Biochemist: The target is a Ref family recombination enhancement nuclease from Spongiibacteraceae: MTLVGRAPTREERLWMDRMVQVGCIVCRLYKKVYTPAEVHHLEGKVKPNAHLLTLPLCPCHHRLPGKAWVSRADGKKVFEAEFMPELDLLEITQALVEEMVLRGYLV

The starting binder is a nanobody, numbered sequentially along its chain: QVQLQESGGGLVQAGGSLRLSCAASGRTSRTFNMGWFRQAPGKEREFVAAVFWSIGIGYYADSVKGRFTISRDNAKNTVFLQMNSLKPEDTAVYYCAGADSYGVFTDAEDVDYWGKGTQVTVSS

Predicted structure:
């Protein structure tokens, strides 16, 4: 049985698309470079607000166990110890998206 | 064209507390980072604490976690460093630092603006 949440609304798709445009938030903050990102759901896809609880992470920081530095695949505790709490990263990502929209860098 | 002005330094006994303030004047953006570095005699300037932009998420050097708390008053463009449980090892000149950067600024090379510094002396 596959656990599948509901499809995202138009506003949720816009949010997730903007996160992909931001790129990997870990690479942006810690290496100061842009890296193409995929969407990481903090609480899975089933909860009612699941598509708003998302971070842009590159494959190396999201799905692939890291040899160079920590990936989310190494576990939430290990990831948060290396960087910061995922909810803090989410708040930072939200603020960055808002600023970039205001400056005309995102649609 | 940002100027940083520190205040609140001084002499305090070990175990005591001090609160540093830094006011930024001039043009800042919503993504202007503010924080604190310090330099003990004979040592390099080292990161202490910073806040992310106007959202006030703080981050800290390991040596001060749990003892120091950084906060920001966006209306006055001012950052505060509450230093509790002070140790003689905390004795240093504390510098306010600022940068218009999207990233974590924990390296002195990332800093665009420095304050003049304020002396903190912790006696045993």

How does it sit on the target?

Structural biologist: It has no dependable placement in the model. All structures and binding changes here are computed, and none is confirmed by measurement. Each mutant is compared with its parent, the best design up to that point.

Biochemist: Might replacing the binder's Gly103 with Leu, in CDR3, be expected to weaken binding?

Structural biologist: Yes, poorer binding is expected. Leucine restricts a backbone that glycine leaves flexible, but neither design settles on the target, so the cause is uncertain.

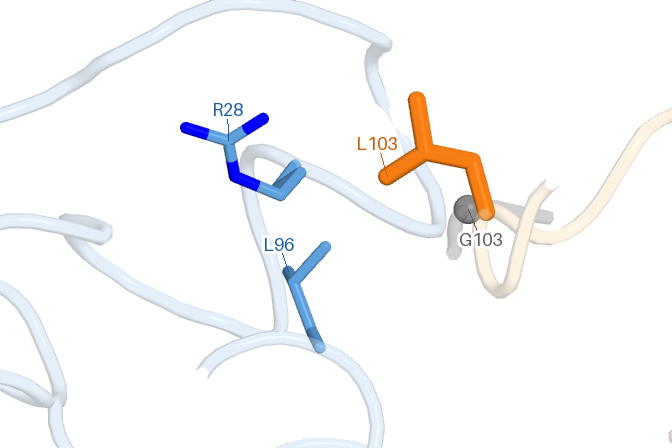
Gly103 to Leu near target Arg28 and Leu96, with the old side chain gray, the new one orange and target residues blue. In every panel, a dashed line is a polar contact in that particular model; the description keeps to bonds found in a majority of the models.

Biochemist: Which way do Trp53 to Phe and Ile57 to Ala, both in CDR2, shift affinity?

Structural biologist: Downward, in the prediction. Both shrink hydrophobic side chains, though there are no reliable contacts to show which matters.

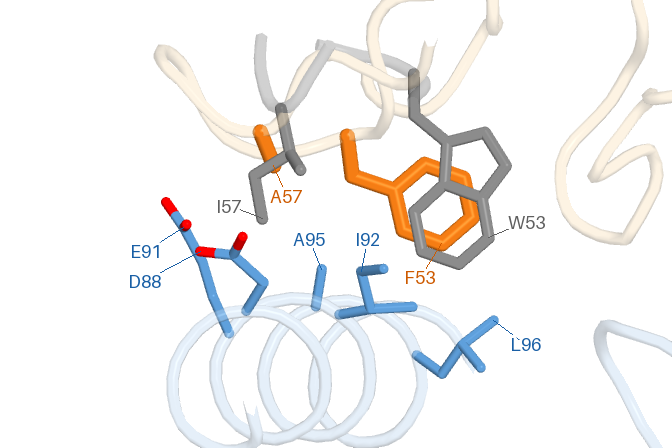
Trp53 to Phe and Ile57 to Ala, with target Asp88, Glu91, Ile92, Ala95 and Leu96.

Biochemist: Do Ser29 to Thr in CDR1 and Ile57 to Gly compromise recognition?

Structural biologist: Yes, recognition is predicted to suffer. One adds a methyl group and the other removes a side chain, with the pose still unresolved.

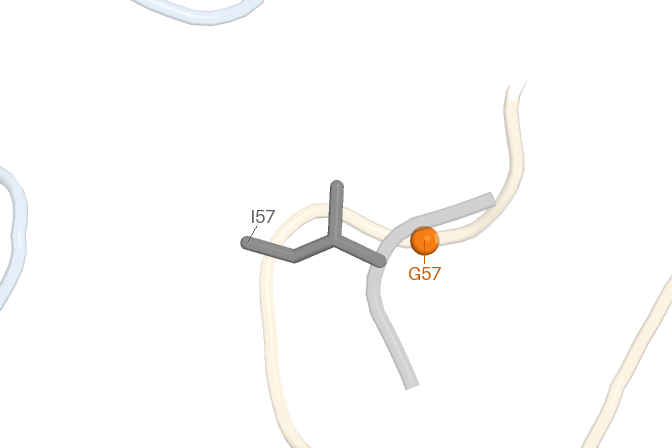
Ser29 to Thr and Ile57 to Gly, showing position 57 with no target residue close enough to draw.

Biochemist: Are Ser101 to Val and Val111 to Ile, in CDR3, tolerated without loss of affinity?

Structural biologist: No, affinity is likely lost. The added hydrophobic bulk brings no definite interface to explain the result.

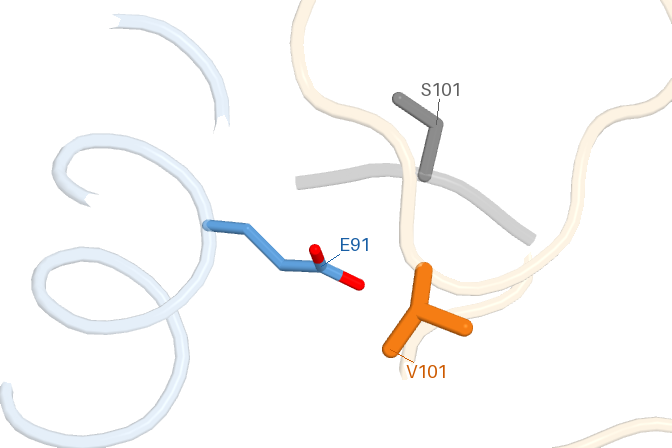
Ser101 to Val and Val111 to Ile, showing position 101 with target Glu91.

Biochemist: Are Ser29 to Arg and Thr31 to Ile, in CDR1, likely to hurt the interaction?

Structural biologist: No, it probably stays about the same. The placement remains uncertain despite the new charge and hydrophobic surface, and we keep the parent.

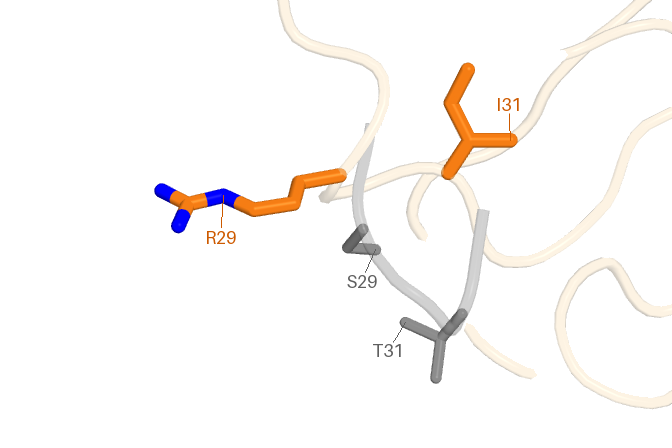
Ser29 to Arg and Thr31 to Ile, with no target residue close enough to draw.

Biochemist: Might Asp110 to Thr, in CDR3, bind more poorly?

Structural biologist: Yes, weaker binding is predicted. A negative charge disappears, but no partner for it can be identified in either design.

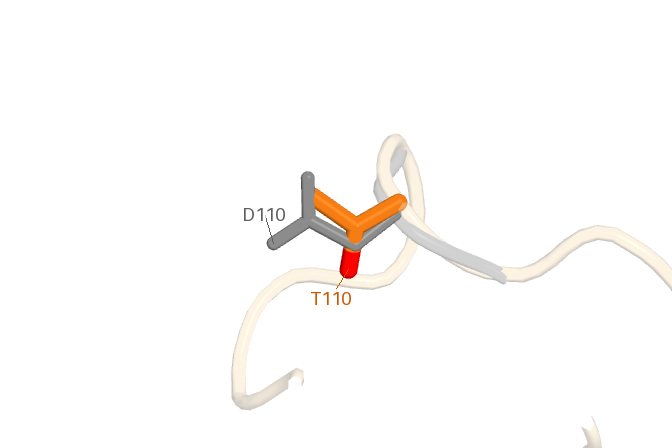
Asp110 to Thr, with no target residue close enough to draw.

Biochemist: Predict the direction for Ile57 to Asp.

Structural biologist: Downward; affinity likely drops. There is still no trustworthy pose, but this lone replacement suggests that isoleucine suits the position better than a carboxylate.

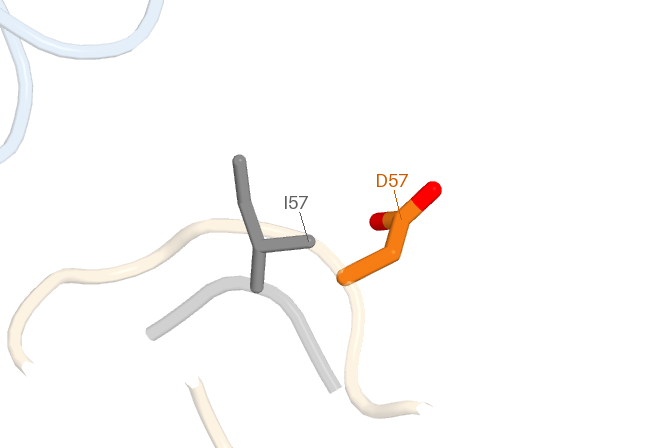
Ile57 to Asp, with no target residue close enough to draw.

Biochemist: Do Arg30 to Phe in CDR1 and Phe52 to Leu in CDR2 compromise recognition?

Structural biologist: Yes, according to the model. One position gains an aromatic ring and the other loses one, with no settled contacts to separate their effects.

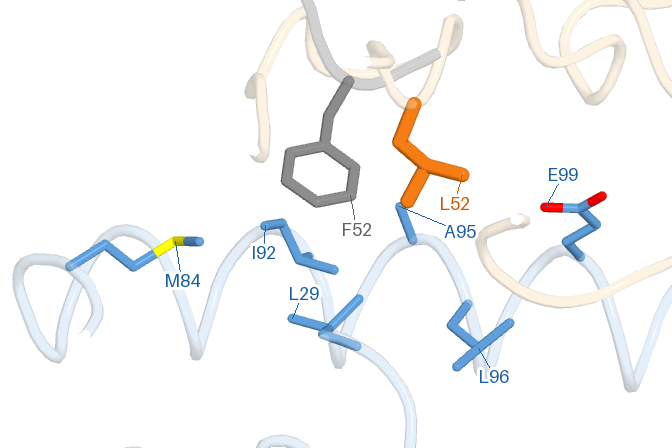
Arg30 to Phe and Phe52 to Leu, showing position 52 with target residues including Leu29, Ile92 and Leu96.

Biochemist: Are Tyr102 to Trp and Val104 to Leu, in CDR3, tolerated?

Structural biologist: Yes, and predicted affinity even improves, so this becomes the parent. A well-defined pose appears. Trp102 lies against the target's helical Ile92, Ala95, Leu96 and Glu99, and hydrogen-bonds to that glutamate. Leu104 nestles against target Leu29 and Tyr30, while its backbone hydrogen-bonds to the backbone of Leu29 and to target Lys32. Larger side chains plausibly cover this hydrophobic surface better, though neither can take sole credit.

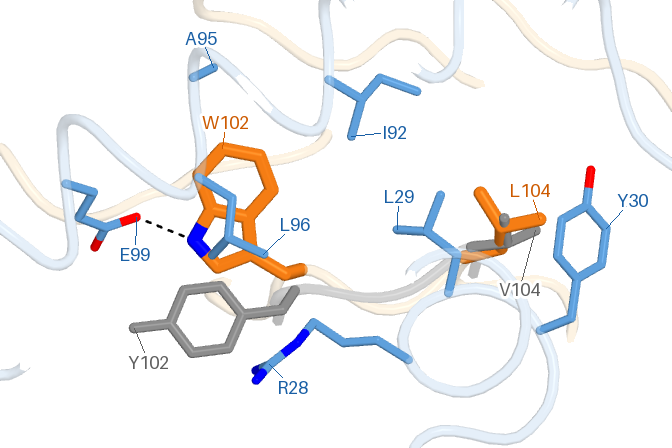
Tyr102 to Trp and Val104 to Leu, with target residues including Leu29, Tyr30, Ile92, Leu96 and Glu99.

Biochemist: Are Thr31 to Trp and Asp110 to Asn likely to hurt?

Structural biologist: Yes, they likely do, and the pose becomes uncertain again. In the parent, Thr31 grazes target Glu99 and Arg103, and Asp110 forms a salt bridge with target Lys32. Neutral asparagine cannot supply that charge, and tryptophan may crowd the edge of the interface. Either could be responsible.

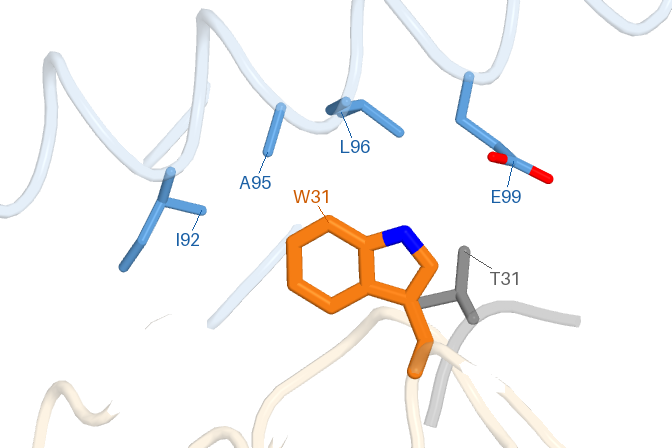
Thr31 to Trp and Asp110 to Asn, showing position 31 with target Ile92, Ala95, Leu96 and Glu99.

Biochemist: Might Arg30 to Gly with Phe52 to Tyr bind more poorly?

Structural biologist: No; it is predicted to bind far better, and both replacements carry forward. Arg30 only brushes target Arg103, and glycine makes no lasting contact, perhaps relieving repulsion between like charges. Tyr52 rests on target Leu29 and Ile92, as phenylalanine does. The binder's Trp53 now meets target Ala95, Leu96 and Glu99, while Trp102 gives up target Ile92, Ala95 and its hydrogen bond to Glu99. Sharing the helix between two tryptophans may fit better, but the replacements' contributions cannot be separated.

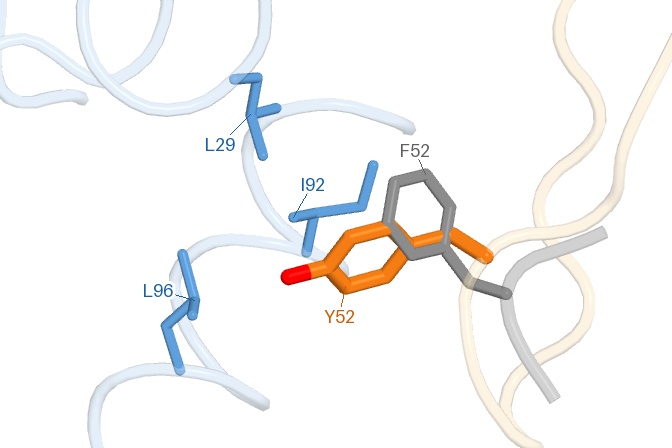
Arg30 to Gly and Phe52 to Tyr, showing position 52 with target Leu29, Ile92 and Leu96.

Biochemist: Which way does Phe105 to Met, in CDR3, shift affinity?

Structural biologist: Upward; affinity likely rises, and this is the new parent. Neither side chain keeps in touch with the target. However, the neighboring Thr106 gains a hydrogen bond to target Lys32, and Asp107 gains a salt bridge with it. The flexible methionine may let the loop settle around that lysine.

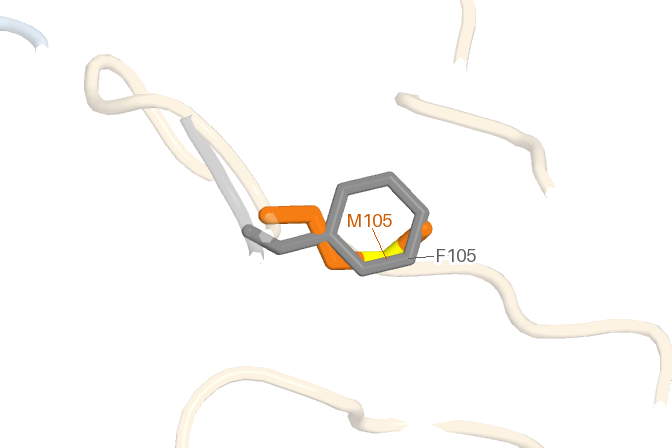
Phe105 to Met, with no target residue close enough to draw.

Biochemist: Do Thr31 to Ile and Trp53 to Leu compromise recognition?

Structural biologist: Yes, modelled recognition declines. Thr31 loses target Glu99, and Leu53 holds none of the tryptophan's contacts with target Ala95, Leu96 and Glu99. Trp102 shifts back toward target Ile92 and Ala95, Tyr52 leaves target Leu29, and framework Lys65 loses its hydrogen bond to the backbone of target Ala81. I suspect the missing indole, although the replacements come together.

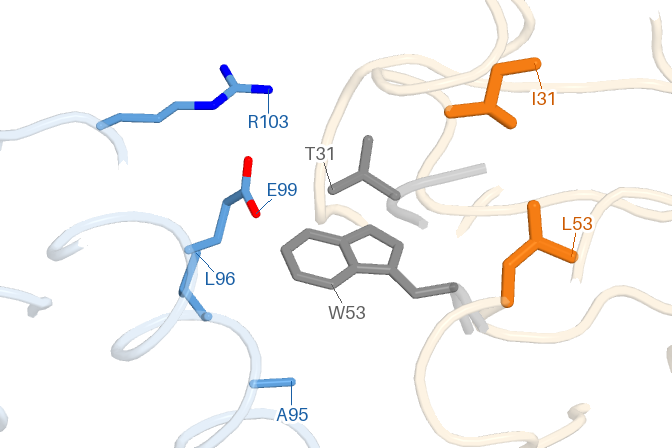
Thr31 to Ile and Trp53 to Leu, with target Ala95, Leu96, Glu99 and Arg103.

Biochemist: Are Tyr52 to Asp and Ile55 to Tyr, in CDR2, tolerated?

Structural biologist: No, predicted affinity falls sharply, and the pose is no longer reliable. In the parent, Tyr52 covers target Leu29 and Ile92, and Ile55 fits against target Glu91, Ile92 and Ala95. Burying a carboxylate against hydrophobic residues would be costly, and tyrosine may be too large at 55. Both may contribute.

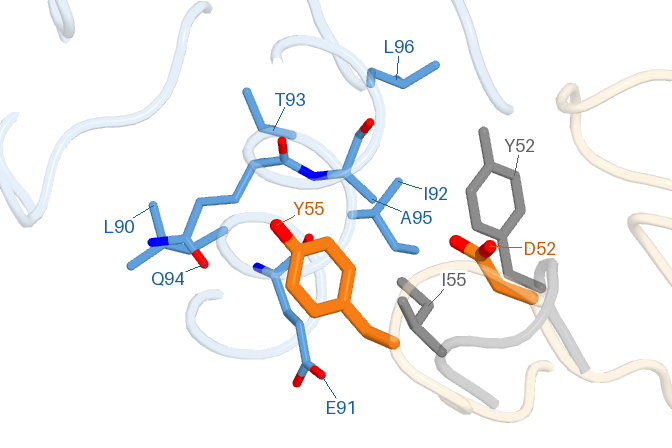
Tyr52 to Asp and Ile55 to Tyr, with the target stretch from Leu90 to Leu96.

Biochemist: Is Asp107 to Trp, in CDR3, likely to hurt?

Structural biologist: Yes, the predicted loss is large. The salt bridge with target Lys32 gives way to a glancing contact. This single replacement suggests that charge pairing is worth much more here than hydrophobic bulk.

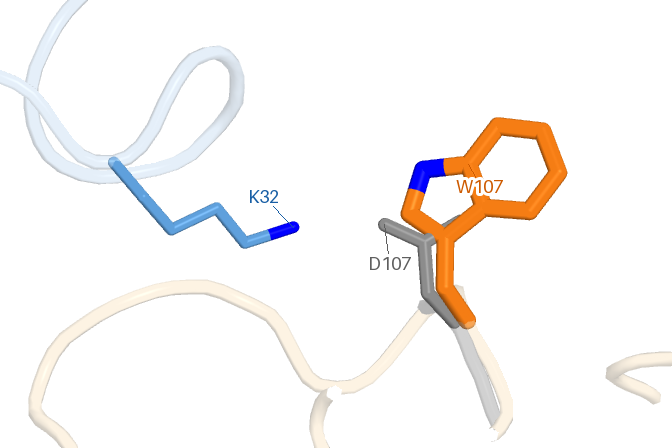
Asp107 to Trp, with target Lys32.

Biochemist: Might the binder's Ala99 to Ser, in CDR3, weaken binding?

Structural biologist: Yes, poorer binding is expected, though neither residue steadily touches the target. Trp53 loses target Ala95 and Leu96, and Thr31 loses target Glu99. The binder's Phe32 picks up that glutamate, and Trp102 reaches target Arg28. The added hydroxyl may disturb how the loops support one another.

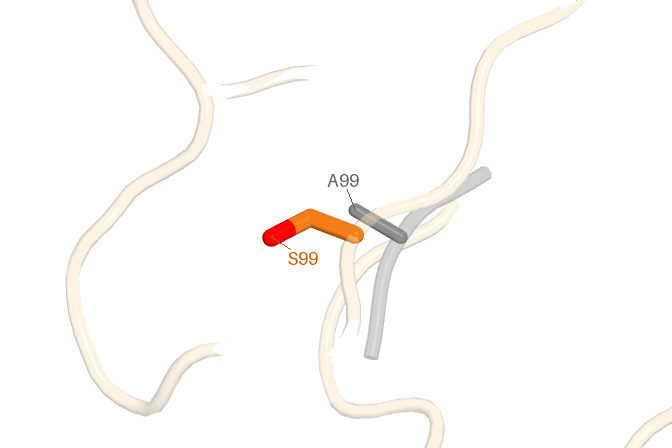
The binder's Ala99 to Ser, with no target residue close enough to draw.

Biochemist: Predict the direction for Ile57 to Arg.

Structural biologist: Downward; affinity likely drops. Isoleucine sits against target Asp88, Glu91 and Ile92. Arginine instead reaches target Met84 and Pro85 and forms a salt bridge with Asp88. Thr31 moves from target Glu99 to Ala95 and Leu96, which Trp53 loses. The new charge pair apparently cannot repay the disturbed packing.

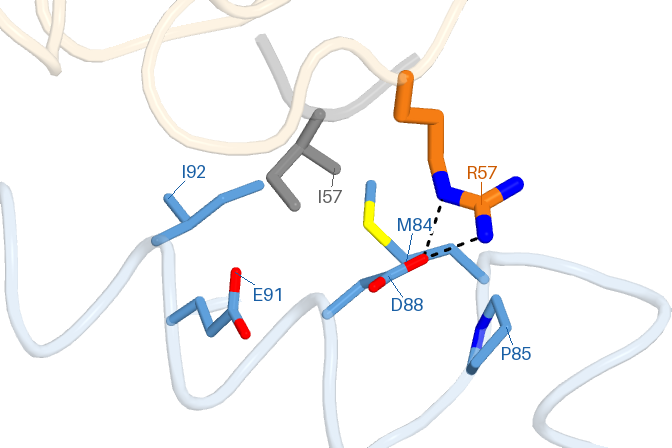
Ile57 to Arg, with target Met84, Pro85, Asp88, Glu91 and Ile92.

Biochemist: Which design is best overall?

Structural biologist: The one carrying Arg30 to Gly, Phe52 to Tyr, Tyr102 to Trp, Val104 to Leu and Phe105 to Met. It has a well-defined interface and is predicted to bind far better than the start: QVQLQESGGGLVQAGGSLRLSCAASGRTSGTFNMGWFRQAPGKEREFVAAVYWSIGIGYYADSVKGRFTISRDNAKNTVFLQMNSLKPEDTAVYYCAGADSWGLMTDAEDVDYWGKGTQVTVSS

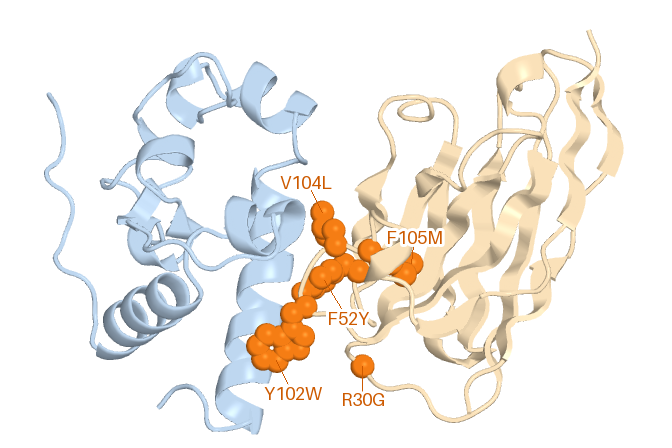
The final complex, with the target pale blue, the binder pale orange and side chains that differ from the start as orange spheres.

Biochemist: What does this target want from a binder?

Structural biologist: The predictions favor hydrophobic cover for the target's helical face from Asp88 to Arg103, with aromatic rings at binder positions 52, 53 and 102 and compact isoleucines at 55 and 57. The binder's Leu104 covers target Leu29, Tyr30 and Met84 and adds backbone hydrogen bonds. Target Lys32 calls for polar partners, supplied by Thr106 and the carboxylates of Asp107 and Asp110. Away from direct contact, the favored binder has glycine at 30, alanine at 99 and methionine at 105.

The predictions argue against removing either of those carboxylates, putting either charge at 57, or replacing the binder's Gly103 with leucine. Shrinking the rings at 52 and 53, or adding large ones at 31 and 55, also looks unfavorable, though that evidence comes only from paired replacements.